The target is a DUF4242 domain-containing protein, or possibly one domain of it: MPHVLAKLKNVPLETIKAILEKDKAFHASQGMYLEYLWQNADDENEVQFLFKIDNLDKTKALIHKLHTDALVQDLNANLPEMTYLK

The starting binder is a nanobody, numbered sequentially along its chain: QVQLQESGGGLVMTGGSLRLSCAVSGRAISSLEVAWFRQAPGKEREFVSGMRWDPDFTYSADSVKDRFTISRDKTKNTVYLQMNSLKPEDTAVYYCAAVYYNGIILVDDGDSYKYWGQGTQVTVSS

Backbone model:
């Protein structure tokens, strides 16, 4: 079952928790299902979160497009580092 | 860059309706998260309604979710807020805001949004 692990820096845990809770239905509409959320024990402003995903290639293409557009908008956009797991 | 221009505000009686428009230029709205915020005099800006770029997944504040509907017309590159059953507490300056969605946008936090319009006044009289 494919997964994607997101690592995001410079953001408080409670902010990401609120986003993930509010977006649960939206993520499901995109074939993404949150399984775990962790805070870095050595950096309170780094989080990692794991999605189970329905389709690896579809999710990769979607996230690539979203991040590319965000960087065109702002070269310094704070984007998660994504690791795809199968 | 992305520029936003609101229109459609005005004076309306309690129970009336208005449709606000947010014309977007510089980029296609098919790539943007767009939301409406409002600010009444002496109050903090608050989230009203927002729309994901695709699918057209929407969010609304509890106080308006049964009365206000956000929508868009990609052909006109415009986002709308249909406001029905208006109440005096809906009186505010209404702003549209936009940002490229990146997977981690808090939809109801104005600090998430990069581009802002100048606002349009809505006044609901009793």
């Amino acid at each position: 079952m494919p997964h994607v692990l997101a690592k995001l820096k410079n953001v408080p845990l409670e902010t990401i928790k609120a986003i993930l809770e509010k977006d649960k239905a939206f993520h499901a509409s995109q074939g993404m299902y949150l399984e775990y959320l962790w805070q870095n024990a050595d950096d309170e402003n780094e989080v990692q979160f794991l999605f189970k995903i329905d389709n690896l290639d579809k999710t990769k293409a979607l996230i690539h497009k979203l991040h590319t557009d965000a960087l065109v908008q702002d070269l310094n956009a704070n984007l998660p580092e994504m690791t795809y797991l199968k | 860059q992305v520029q936003l221009q609101e229109s459609g505000g005005g004076l309306v009686m309690t129970g009336g309706s208005l449709r606000l428009s947010c014309a977007v230029s510089g980029r296609a709205i098919s790539s943007l998260e767009v939301a409406w915020f409002r600010q009444a005099p002496g109050k903090e800006r608050e989230f009203v309604s927002g729309m994901r770029w695709d699918p057209d997944f929407t969010y609304s504040a509890d106080s308006v979710k049964d009365r206000f509907t956000i929508s868009r017309d990609k052909t006109k590159n415009t986002v709308y807020l249909q406001m029905n059953s208006l109440k005096p507490e809906d009186t505010a300056v209404y702003y549209c805001a936009a940002v490229y969605y990146n997977g981690i946008i808090l939809v109801d936090d104005g600090d998430s949004y990069k581009y802002w319009g100048q606002g349009t006044q809505v006044t609901v009289s009793s």

The site is largely helical. The target offers hydrophobic side chains such as Ile19, Phe26, Leu62 and Leu66, alongside polar Lys22, Asp23, Asp69 and Gln73, with Leu8 on a strand and Leu79 and Pro80 in a loop. The nanobody initially meets it through its CDR2 and CDR3 loops.

Every structure and outcome here is a computer prediction, and none comes from an experiment. Each candidate is built on and compared with the reference, the best design up to that point.

## Position 108

What happens when the binder's Asp108, in CDR3, changes to Thr? The candidate ranks worse. Asp108 forms a salt bridge with the target's Lys22, which neutral threonine cannot replace. That loss is a plausible cause, although the candidate has no reliable pose to confirm it.

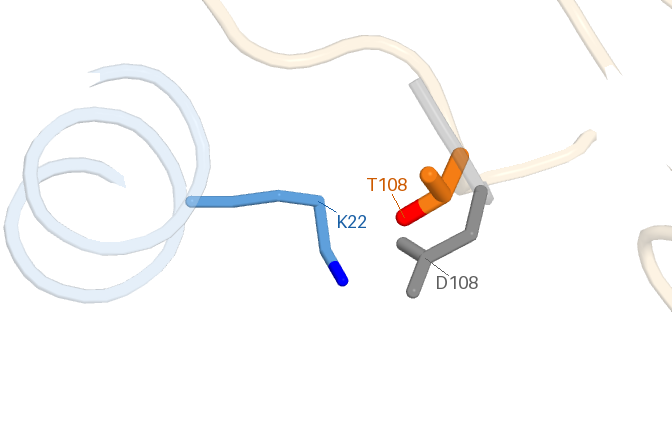
Asp108 to Thr, overlaid on the reference pose near Lys22, with the old side chain gray, the new one orange and the target blue. In every panel, a dashed line is a polar contact in that particular model; a bond that most other predictions lack is treated as absent in the text.

## Position 106

How does Leu106 to Tyr, also in CDR3, fare? It is expected to reduce affinity. The leucine rests against the target's Ala18 and Ile19, a helical surface that may suit a compact aliphatic group better than a long aromatic one. The tyrosine's contacts are unknown, since the binder cannot be placed with confidence.

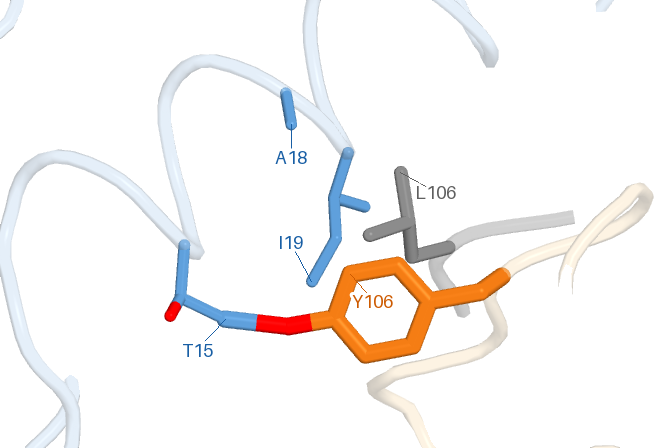
Leu106 to Tyr beside the target's Thr15, Ala18 and Ile19.

## Position 55

What does Pro55 to Phe do in CDR2? This candidate ranks better and becomes the reference. Proline only grazes the target's Ser29 and Gln30, whereas phenylalanine lies against its Phe26, Gln30 and Leu62. The binder's Ser31 also gains a hydrogen bond to target Asp69.

Burying the ring in a mostly hydrophobic patch seems to outweigh the costs: binder Trp53 leaves target Leu66, and binder Tyr100 loses both its contact with target Asp69 and its backbone hydrogen bond to target Gln73.

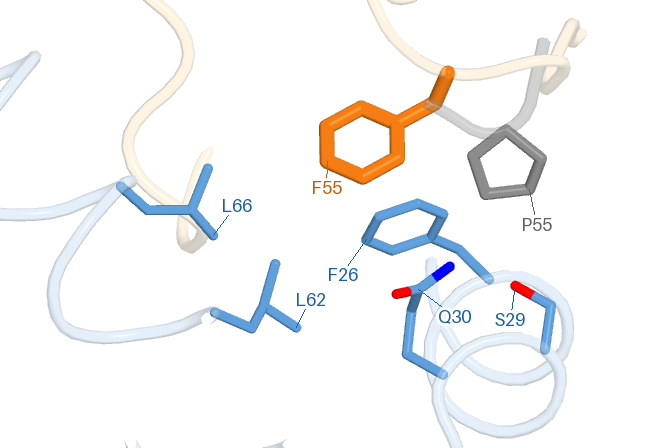
Pro55 to Phe among the target's Phe26, Ser29, Gln30, Leu62 and Leu66.

## Position 59

And if Tyr59, in the same loop, becomes Trp? Predicted affinity falls sharply. In the reference, the tyrosine only brushes the target's Lys22, and tryptophan finds no lasting contact. The pose shifts, new salt bridges form, and the binder's Ile104 and Leu106 come away from the target's Leu8, Ala18 and Ile19. The lost hydrophobic packing may explain the drop.

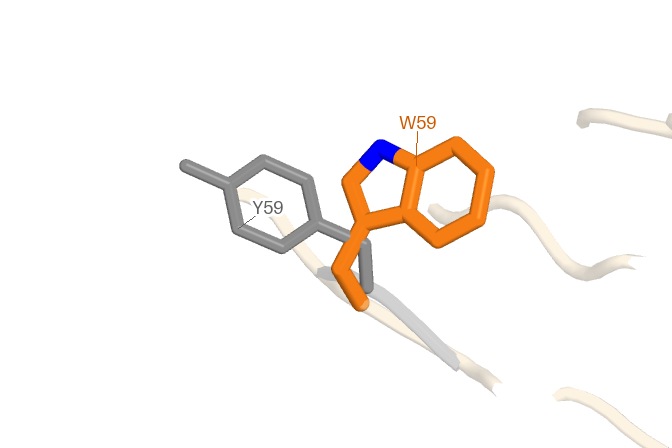
Tyr59 to Trp, with the old binder overlaid on the new pose and no target residue near enough to draw.

## Position 102

What comes of Asn102 to Val in CDR3? The design ranks far worse. Asparagine sits against the target's Leu79, while valine meets its Ala70 in a shifted pose. Binder Tyr101 loses target Phe26, and binder Ile104 loses target Leu8. A hydrophobic neighbor does not guarantee that a hydrophobic substitution fits, and valine's branching may disturb the loop.

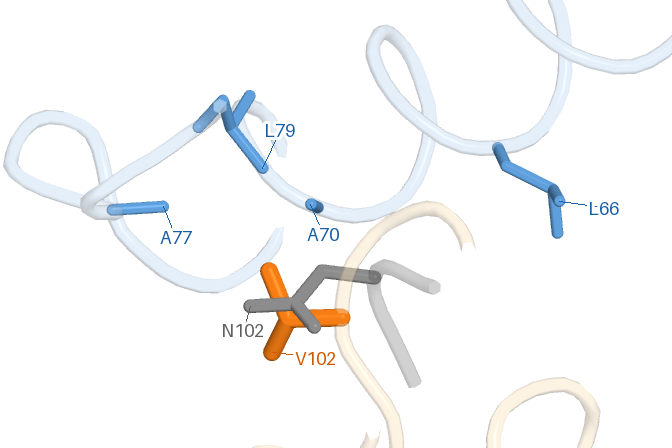
Asn102 to Val with the target's Leu66, Ala70, Ala77 and Leu79.

## Positions 100, 103, 105 and 106

How does CDR3 respond to Tyr100 to Trp, Gly103 to Asp, Ile105 to Val and Leu106 to Asn together? The set is expected to reduce affinity greatly. Trp100 still touches the target's Gln73, but the hydrogen bond to it now comes from binder Asp103. Val105 and Asn106 merely skim target Lys22, where Leu106 covers target Ala18, Ile19 and Lys22. The binder moves and also loses packing on the target's Leu8, Phe26 and Leu79. No single substitution can be blamed.

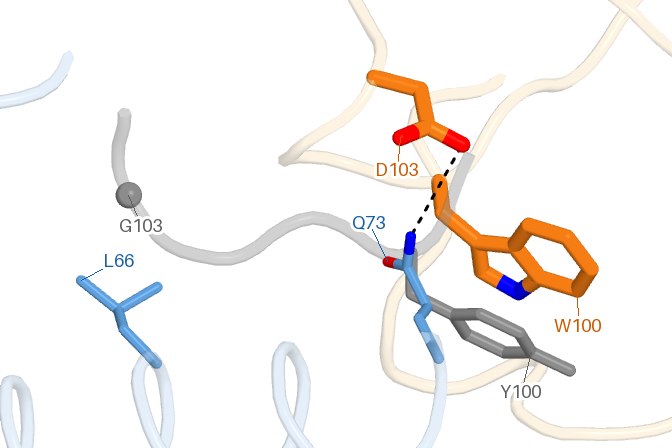
Tyr100 to Trp and Gly103 to Asp near the target's Leu66 and Gln73.

## Position 106 with Phe55 present

What does Leu106 to Tyr do on the current reference? Again it ranks worse. This time the contacts can be read: tyrosine keeps the target's Ala18 and Ile19 and reaches its Thr15, but gives up its Lys22. Both results suggest that leucine's shape fits this helix better.

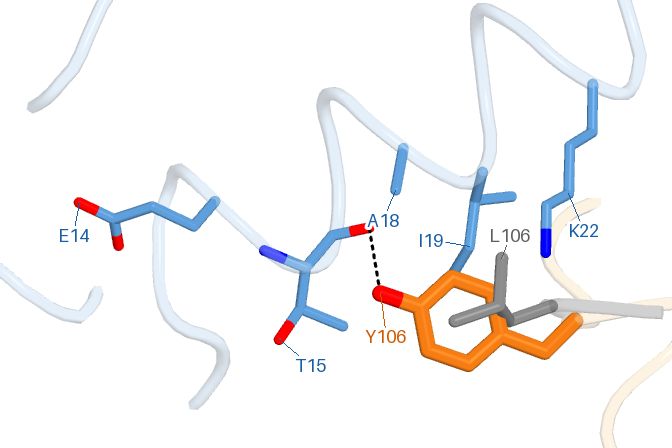
Leu106 to Tyr along the target's Glu14, Thr15, Ala18, Ile19 and Lys22.

## Positions 31, 54, 55 and 106

What follows from combining Ser31 to His, Asp54 to Tyr, Phe55 to Met and Leu106 to Arg? A large loss of affinity is predicted, with no trustworthy pose. Asp54 has no stable contact to lose, but the other substitutions replace the hydrogen-bond partner of target Asp69, the ring on target Phe26 and the leucine on target Ile19. Any of the four could contribute.

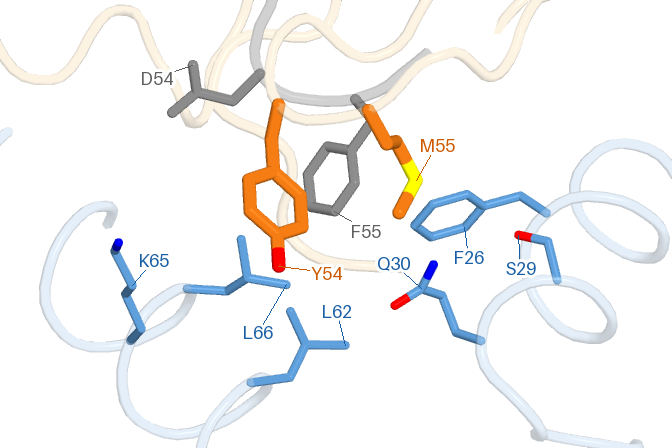
Phe55 to Met and Asp54 to Tyr near the target's Phe26, Gln30, Leu62, Lys65 and Leu66.

## Position 103

What is the effect of Gly103 to Ser in CDR3? The candidate ranks far worse, and its placement is uncertain. Glycine has only glancing contact with the target's Asp23 and Leu66, so contacts explain little. The loop may need a backbone conformation or a tight clearance that only glycine allows.

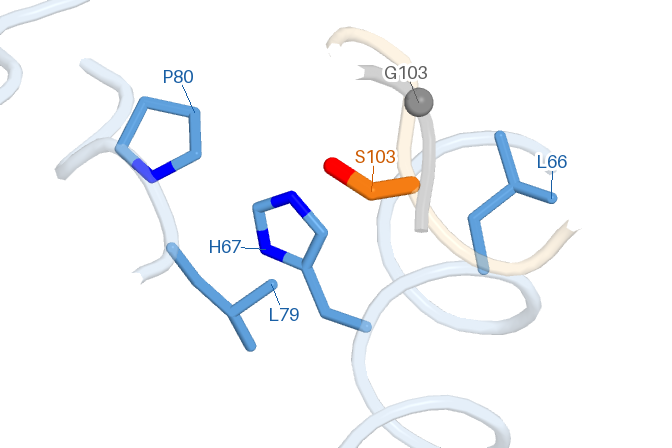
Gly103 to Ser near the target's Leu66, His67, Leu79 and Pro80.

## Position 104

How about Ile104 to Pro, next door? It is expected to enhance affinity and is carried into the new reference. Isoleucine contacts the target's Leu8 and Pro80, while proline nestles against its Leu8, Ile16 and Ile19. The compact ring probably suits this hydrophobic cluster and may stiffen the loop.

Other contacts rearrange. Binder Phe57, Tyr59 and Tyr101 gain target Ser29, Phe26 and Ala70, respectively, while binder Tyr101 and Asn102 release target Phe26 and Leu79. The hydrogen bond from binder Ser31 also goes.

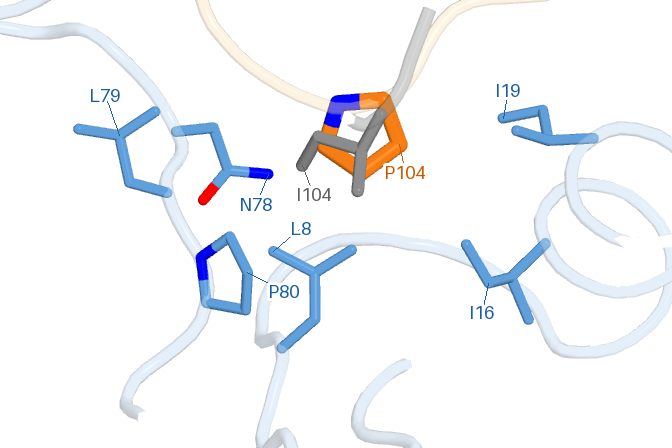
Ile104 to Pro among the target's Leu8, Ile16, Ile19 and Pro80.

## Position 109

Where does Asp109 to Ser, later in CDR3, leave the design? It ranks far below the reference and yields no dependable pose. Asp109 has no persistent contact with the target, so the interface does not explain this. The aspartate may help hold the loop in shape.

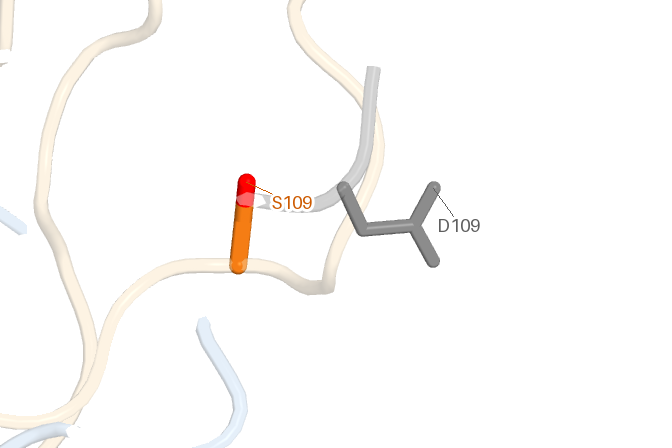
Asp109 to Ser, overlaid on the reference pose, with no target residue close enough to draw.

## Positions 54, 55, 100 and 104

What do Asp54 to Val, Phe55 to Tyr, Tyr100 to Thr and Pro104 to Val do together? Expected affinity drops steeply. Position 54 trades the salt bridge it now makes with target Lys65 for contact with target Leu66, which Tyr55 no longer reaches. Thr100 loses target Gln73, and Val104 keeps only target Ile19. The binder's Ser31 and Trp53 gain contacts, but apparently too little to compensate. The individual effects cannot be separated.

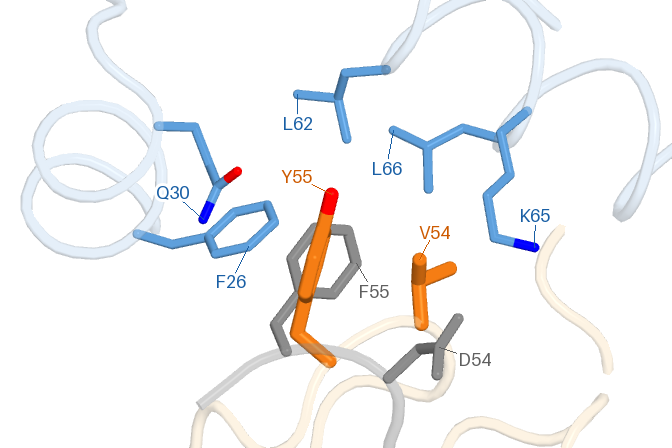
Phe55 to Tyr and Asp54 to Val beside the target's Phe26, Gln30, Leu62, Lys65 and Leu66.

## Positions 28, 30, 31 and 52

What happens with Ala28 to Thr, Ser30 to Gly and Ser31 to Glu in CDR1, plus Arg52 to Lys in CDR2? The candidate ranks far better, and all four enter the reference.

CDR1, previously at the fringe, now engages. Thr28 hydrogen-bonds to the target's Gln73, Glu31 lies against its Leu66, and Gly30 grazes its Asp69. The binder's unchanged Ile29 settles on target Asp69 and makes a backbone hydrogen bond to target Gln73. Lys52 stays on target Phe26 but lacks arginine's salt bridge to target Asp23. The added CDR1 contacts plausibly outweigh that loss, though no substitution can be credited alone.

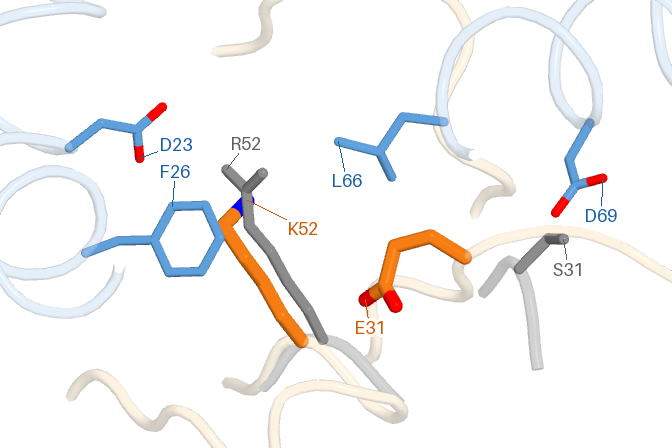
Arg52 to Lys and Ser31 to Glu with the target's Asp23, Phe26, Leu66 and Asp69.

## Position 55 on its own

How does Phe55 to Leu compare? It is expected to reduce affinity substantially. Leucine retains the target's Phe26 and Leu62 but misses its Gln30 and Leu66. Binder Ile29 loses its hold on the target, and binder Glu31 comes close to the like-charged target Asp69. Hydrophobicity alone seems insufficient without the broad ring.

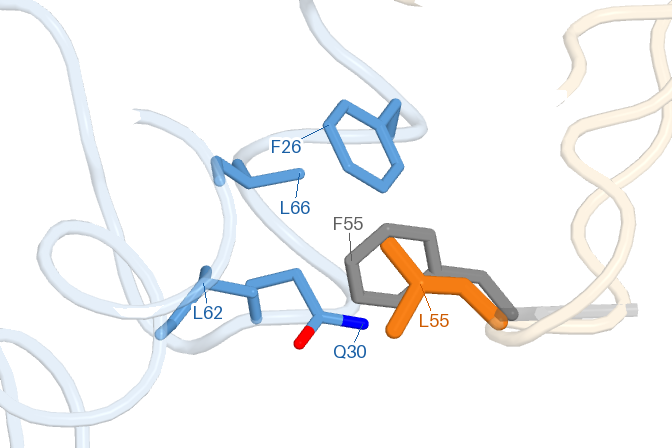
Phe55 to Leu against the target's Phe26, Gln30, Leu62 and Leu66.

## Positions 30, 52, 55 and 104

What results from Gly30 to Ser, Lys52 to Arg, Phe55 to Pro and Pro104 to Leu? The combination ranks far worse. Arg52 recovers the salt bridge to target Asp23, but Ser30 and Pro55 make no sustained contact, and Leu104 meets the target's Leu8 and Pro80 rather than its Ile16 and Ile19. The pose shifts, and CDR1 loses its hydrogen bonds to target Gln73. The damage fits earlier results at position 55, without being attributable to it alone.

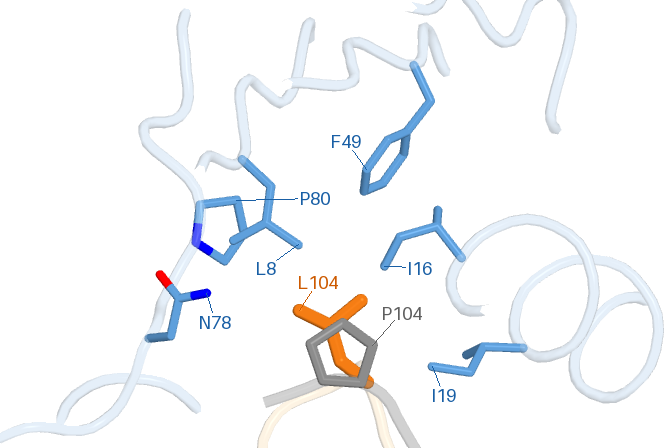
Pro104 to Leu among the target's Leu8, Ile16, Ile19 and Pro80.

## Position 105

And Ile105 to Val in CDR3, by itself? Predicted affinity is much lower. Isoleucine lightly touches the target's Ile19 and Asp23, and valine only its Ile19. So small a contact change hardly accounts for the result. The extra carbon may support the loop's own packing.

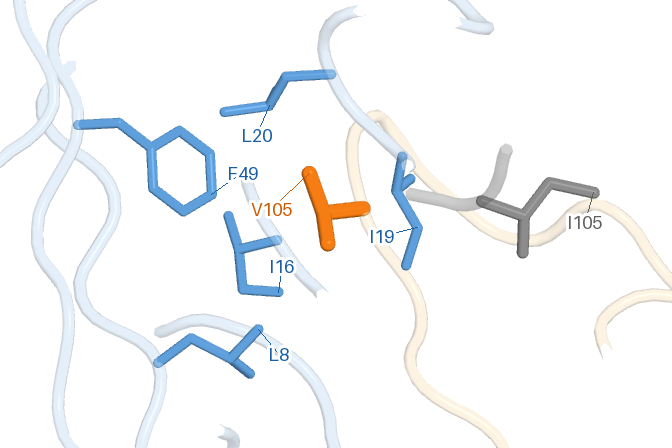
Ile105 to Val, with the old binder overlaid on the new pose, near the target's Leu8, Ile16, Ile19 and Leu20.

## What the predictions favor

The best design carries Ala28 to Thr, Ser30 to Gly, Ser31 to Glu, Arg52 to Lys, Pro55 to Phe and Ile104 to Pro. It ranks far better than the start, with a confidently predicted interface: QVQLQESGGGLVMTGGSLRLSCAVSGRTIGELEVAWFRQAPGKEREFVSGMKWDFDFTYSADSVKDRFTISRDKTKNTVYLQMNSLKPEDTAVYYCAAVYYNGPILVDDGDSYKYWGQGTQVTVSS

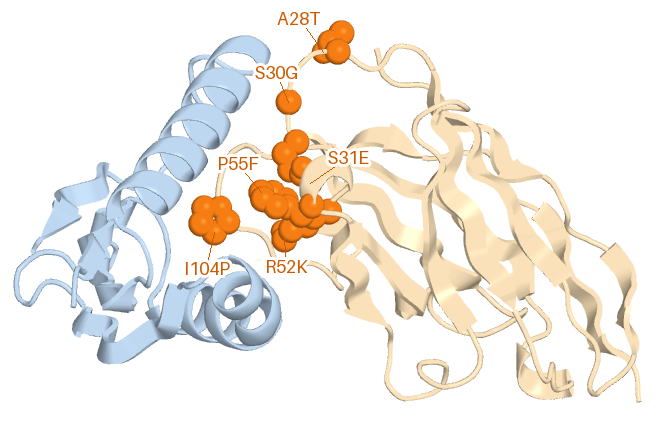
The final complex, with the target pale blue, the binder pale orange and the substituted side chains as orange spheres.

The predictions favor covering two hydrophobic patches. The target's Phe26, Leu62 and Leu66 suit a broad phenylalanine ring at binder position 55, with the binder's Lys52, Phe57 and Tyr101 nearby. The target's Leu8, Ile16, Ala18 and Ile19 suit compact nonpolar side chains: proline at binder position 104 and leucine at 106.

Polar contacts complete the modelled interface. Binder Asp108 pairs with target Lys22, binder Tyr59 hydrogen-bonds to target Asp23, and binder Asn102 bonds backbone to backbone with target Asn78. Target Gln73 takes hydrogen bonds from the binder's Thr28 and Ile29 backbone, with Tyr100 alongside.

On the binder, the predictions argue against shrinking Phe55, enlarging Tyr59 or Leu106, putting valine at 102, or neutralizing Asp108. They also favor keeping Gly103, Ile105 and Asp109, which scarcely touch the target, if at all, but may shape the loop that does.